Student: The target is a 5-formyltetrahydrofolate cyclo-ligase from Panacagrimonas, and the binder is an 85-residue minibinder.

Target: MNSAVSVALEKAQRRRELRAARATITSAAAHQHAIRAARNLMRLPSLRRARHVAVYLAAGSELDTNVLIRALHRAGKCVLVPAIAPGPDTAMRMIPLDPHAPLRRRRHGIREPARRRRVARSRIDVLVLPLRGFDGSGTRLGSGAGYYDRWLARQRPRPFCVGFAYALQEVDALPREPWDQPLDAVCTERGLRYFSRR

Starting design: MKKKKFNEDDFEELEELQDQFYIKYFEKVKEIKKKYPKNSKEYKKELKKAGEEVVKKYAEKALKDFPDELAMKLLKEMMKFILKN

How does the binder sit?

Tutor: Mostly through its first helix. Binder E15, E16 and D19 form salt bridges among target R15, R19 and R132, and E12 hydrogen-bonds to target S61. Binder Y22, I23, F26, F81 and N85 cover the target helix around V5, A8, L9 and A12, while F6 and F11 touch target H108. All structures and outcomes here are computed, not measured, with each effect judged by comparing predicted interfaces.

Student: Should I prioritize a mutant with E15F and F26I?

Tutor: No, predicted binding falls. Binder E15 pairs with three target arginines, and F26 covers target V5 and L9. The mutant has no reliable pose. Losing the charge is a plausible cause, but the two changes aren't separated.

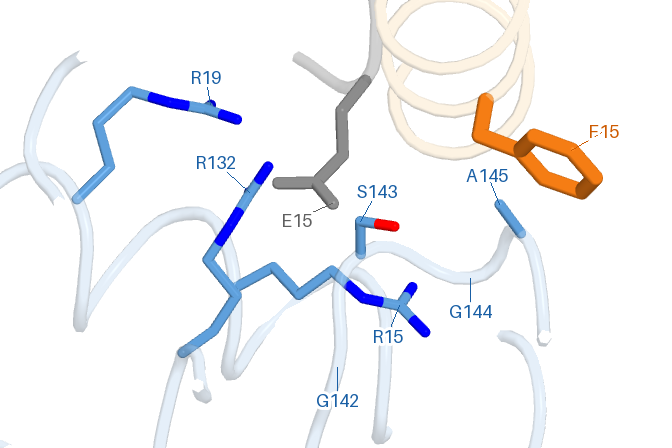
E15F near target R15, R19 and R132, with the old side chain gray, the new one orange and target residues blue. In every panel, a dashed line is a polar contact in that particular model; only those that persist from model to model count as bonds in the text.

Student: So if I introduce E8D and K33D, does binding go down?

Tutor: No, it is predicted to rise. Both lie in the first helix. Position 8 goes from grazing target G109 to grazing A59 and H108, and neither residue at 33 makes lasting contact. New hydrogen bonds appear elsewhere, from binder E69 to target G87's backbone and from N85 to target N2. Added negative charge may suit this arginine-rich target. Both changes carry forward.

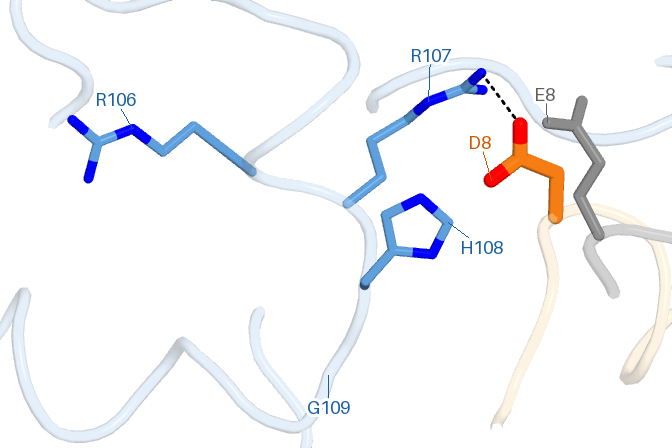
E8D near target R107, H108 and G109.

Student: How would you classify K3F with F26G?

Tutor: As affinity-enhancing, in the prediction. In the binder's opening loop, K3 has no stable contact, whereas F3 lies against target A83, A85 and R93. G26 gives up the ring's packing on target M1, V5 and L9. The pose shifts, and binder K4 gains a backbone hydrogen bond with target I84. Neither change can take sole credit, and the pair joins the best design so far.

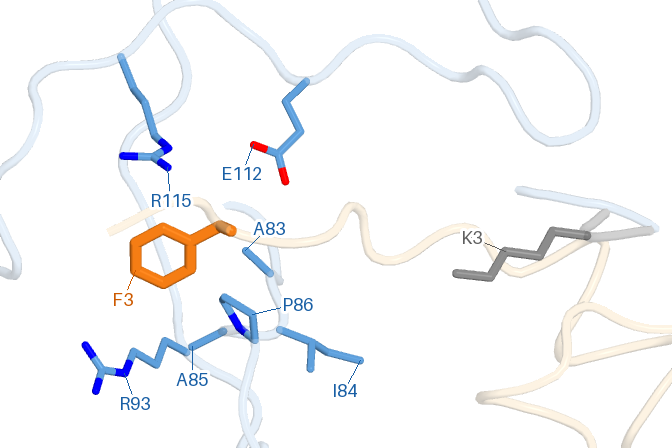
K3F near target A83, A85 and R93, with the old binder laid onto the new pose.

Student: Is complex formation favoured or disfavoured by M1E with G26F?

Tutor: Strongly disfavoured, by prediction. The binder's first residue loses its faint contact with target A85 and R93. F26 again covers target M1, V5 and L9, but binder Y25 leaves target V5, and K30 and D33 lose their hold on target M1. The ring may keep its neighbours from approaching, though M1E could contribute.

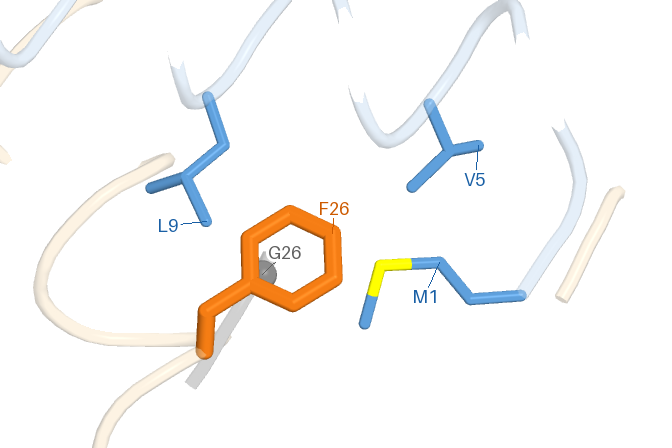
G26F near target M1, V5 and L9.

Student: If the binder carried E12H, would binding get stronger?

Tutor: No, it is expected to weaken. Binder E12 hydrogen-bonds to target S61, including its backbone, and rests against R132. Histidine bonds instead to R132 and the backbone of A59. These new bonds apparently don't make up for what glutamate offers.

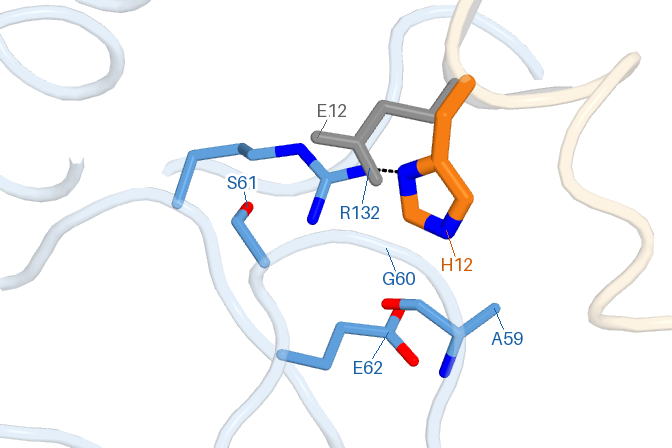
E12H near target A59, S61, E62 and R132.

Student: Is K4N with I23R worth prioritizing?

Tutor: No, predicted binding falls sharply, and no dependable pose emerges. Binder K4 bonds to target I84 through its backbone, which asparagine could also do. I23 nestles among target L9, A12, Q13 and R16, so I suspect the long, positive arginine fits poorly there, though it isn't tested alone.

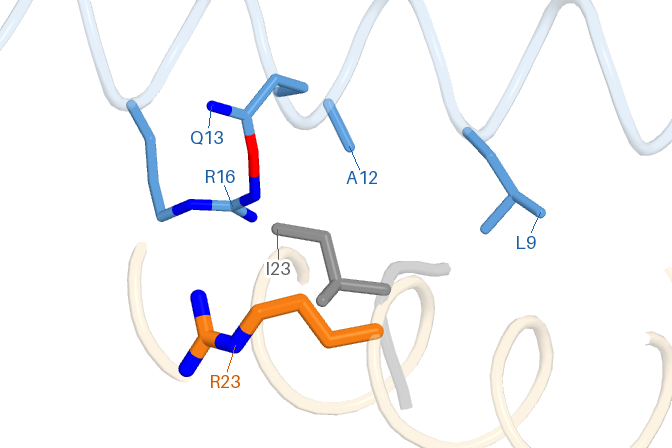
I23R near target L9, A12, Q13 and R16.

Student: If I introduce F3H and E12Q, does binding drop?

Tutor: No, it holds about steady in the prediction. Binder H3 loses the packing on target A83, A85 and R93, and Q12 trades the S61 bonds for one to target A59's backbone. The pose moves, and the bond to target I84 goes too. These contacts seem replaceable, but the best design so far stands.

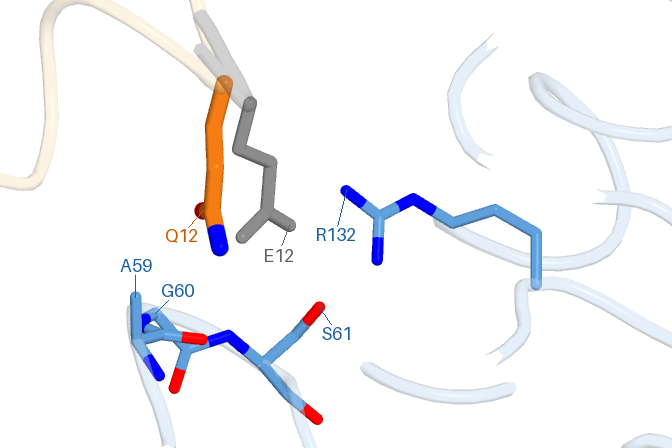
E12Q near target A59, G60, S61 and R132.

Student: Is E15R affinity-enhancing, affinity-reducing or neutral?

Tutor: Strongly affinity-reducing, as modelled. Binder E15 forms salt bridges with target R19 and R132 and lies against target R15. With arginine there, the complex can't be placed with confidence, probably because repulsion replaces attraction.

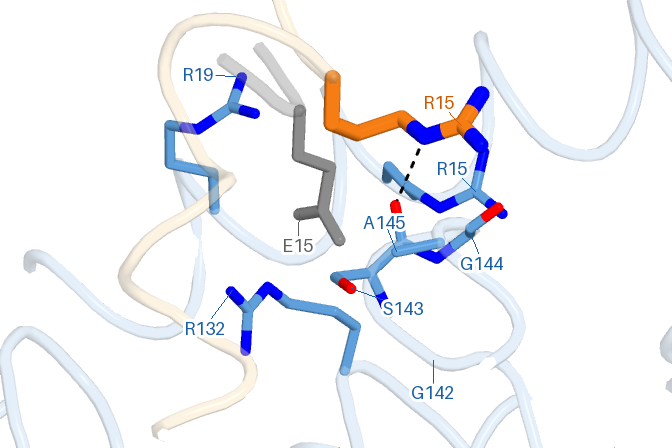
E15R near target R15, R19, R132 and S143.

Student: Does I23V favour or disfavour the complex?

Tutor: It is predicted to disfavour it heavily. Binder I23 reaches target L9, A12, Q13 and R16, while valine, one carbon smaller, reaches only L9. The pose shifts and binder F3 loses its contacts, although E12 gains a salt bridge with target R132. Hydrophobic character alone seems insufficient here: reach matters too.

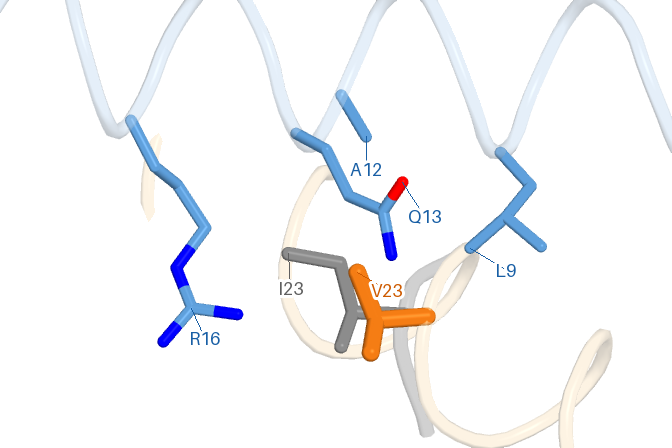
I23V near target L9, A12, Q13 and R16.

Student: Would E15R with D33N strengthen binding?

Tutor: No, predicted binding is far weaker, with no trustworthy pose. The binder's salt bridges at 15 are removed, and D33's hydrogen bond to target M1's backbone can no longer be assessed. E15R does this much alone, so we learn little about D33N.

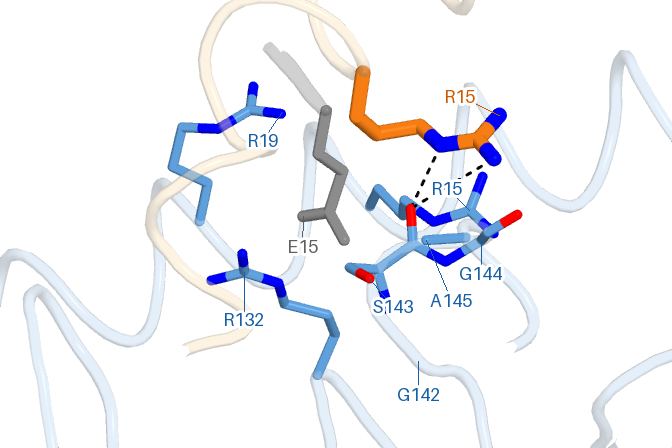
E15R near target R15, R19 and R132.

Student: Should I prioritize Y22W?

Tutor: No, computed binding falls. Binder Y22 lies over target A8 and A12, whereas tryptophan covers V5 and A8. Binder F81 loses target A8, and K30 and D33 lose target M1. Small alanines leave room for a flat ring, but the larger one seems to crowd its neighbours.

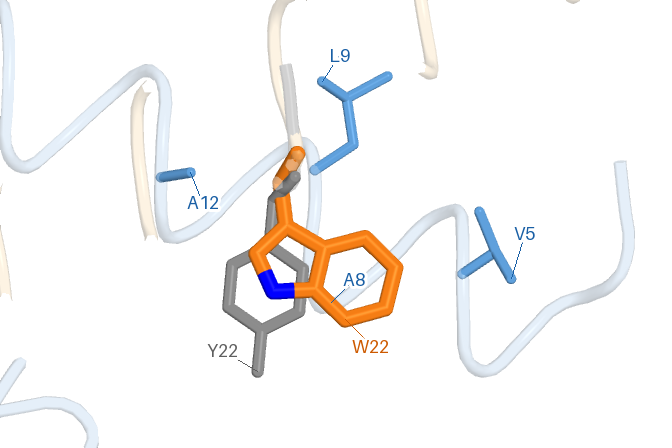
Y22W near target V5, A8 and A12.

Student: With Y25F and F81M, does binding go down?

Tutor: Yes, the predicted drop is large. Binder position 25 keeps target V5 without its hydroxyl. In the third helix, position 81 moves from target V5 and A8 to A4 and V5, and binder N85 loses V5. Flexible methionine may cover this patch less well than a ring, but the missing hydroxyl could also matter.

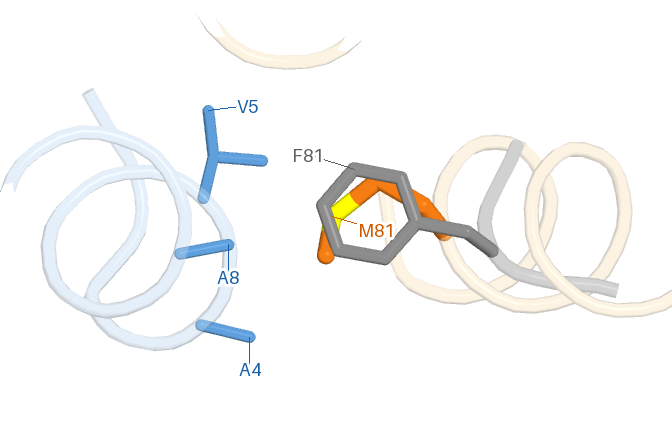
F81M near target A4, V5 and A8.

Student: How do you classify I23P with V29L?

Tutor: As strongly affinity-reducing in the prediction, with no convincing pose. Beforehand, binder V29 touches target M1, and I23 fills its spot beside target L9 and A12. Proline has less reach and disrupts helices, so it is the likelier cause, though V29L isn't cleared.

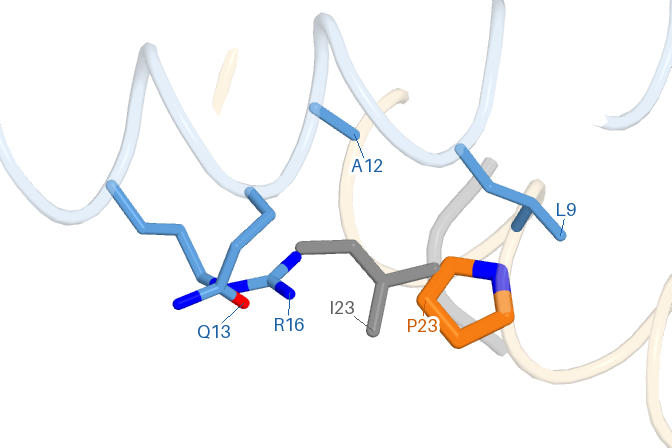
I23P near target L9, A12, Q13 and R16.

Student: Is complex formation favoured or disfavoured by K4G?

Tutor: Favoured, according to the prediction. Binder K4's backbone bond with target I84 disappears, glycine makes no lasting contact, and F3 leaves target A83, A85 and R93 as the pose shifts. Those losses don't explain a gain; perhaps a looser loop or one less positive charge helps. This becomes the best design so far.

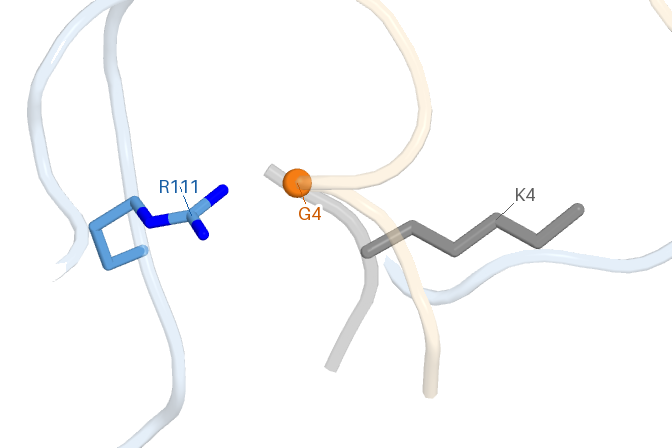
K4G near target R111, with the old binder laid onto the new pose.

Student: If the binder carried K2Y and D33W, would binding get stronger?

Tutor: No, it is expected to stay about the same. Binder position 2 brushes target I84 instead of P86, and W33 replaces the hydrogen bond to target M1 with packing. In a shifted pose, binder N7 gains target R107 and V29 gains target V5, while I23 loses target R16. The trades may cancel, and neither change is kept.

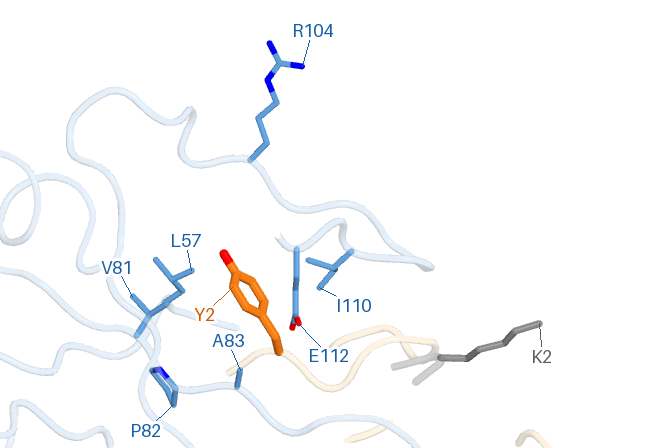
K2Y near target P82, A83 and I110, with the old binder laid onto the new pose.

Student: Should N85L be a priority?

Tutor: No, modelled binding falls. The binder's last residue touches target N2 and V5 either way, though binder I23 loses target R16. The contacts say little about why; a polar side chain may suit this chain end better.

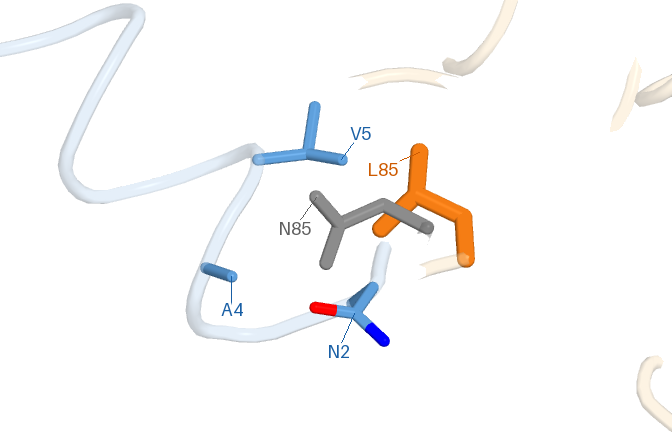
N85L near target N2, A4 and V5.

Student: If I introduce E16R and F81A, does binding go down?

Tutor: Yes, it is predicted to drop. Binder position 16 still touches target R19 but loses the salt bridge. A81 only skims target V5, where the ring covers V5 and A8. The pose shifts, separating binder Y22 from target A12, and K30 and D33 from target M1. Either change could be responsible.

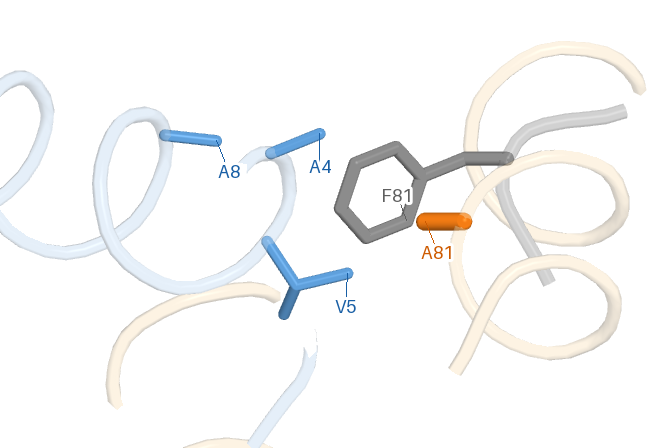
F81A near target A4, V5 and A8.

Student: Which design is best overall?

Tutor: The one carrying K3F, K4G, E8D, F26G and K33D. It has a confidently modelled interface and is predicted to bind far better than the start.

Final design: MKFGKFNDDDFEELEELQDQFYIKYGEKVKEIDKKYPKNSKEYKKELKKAGEEVVKKYAEKALKDFPDELAMKLLKEMMKFILKN

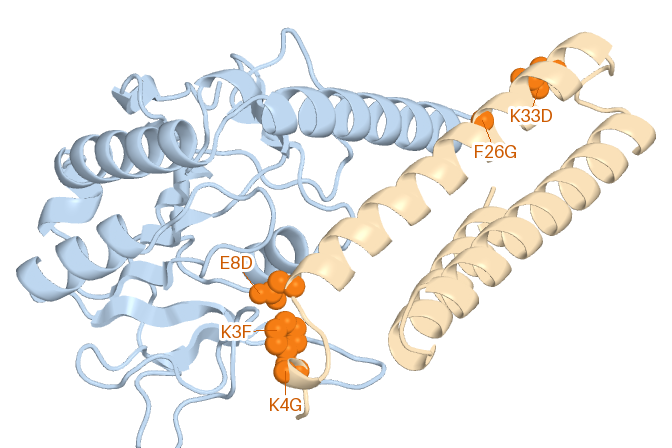
The final complex, with the target pale blue, the binder pale orange and side chains that differ from the start as orange spheres.

Student: What does this target want from a binder?

Tutor: The predictions favour an acidic helix face against target R15, R19 and R132. Binder E15 has the clearest support, with E16 and D19 supplying further salt bridges. E12 bonds to target S61 and fares better than histidine, although glutamine is tolerated alongside F3H.

Along the target's helix, they favour closely fitted hydrophobic groups: isoleucine at binder 23 against target L9 and A12, and tyrosine at 22 over A8 and A12. Less certainly, they favour keeping Y25 and F81 by target V5, and glycine at 26, which may let V29, K30 and D33 reach target M1. Glycine at binder 4 and asparagine at 85 are also preferred, while the opening loop's contacts appear dispensable.

They argue against positive charge facing the arginines, shortening binder 23, enlarging 22, or assuming that a change helps just because it adds a contact.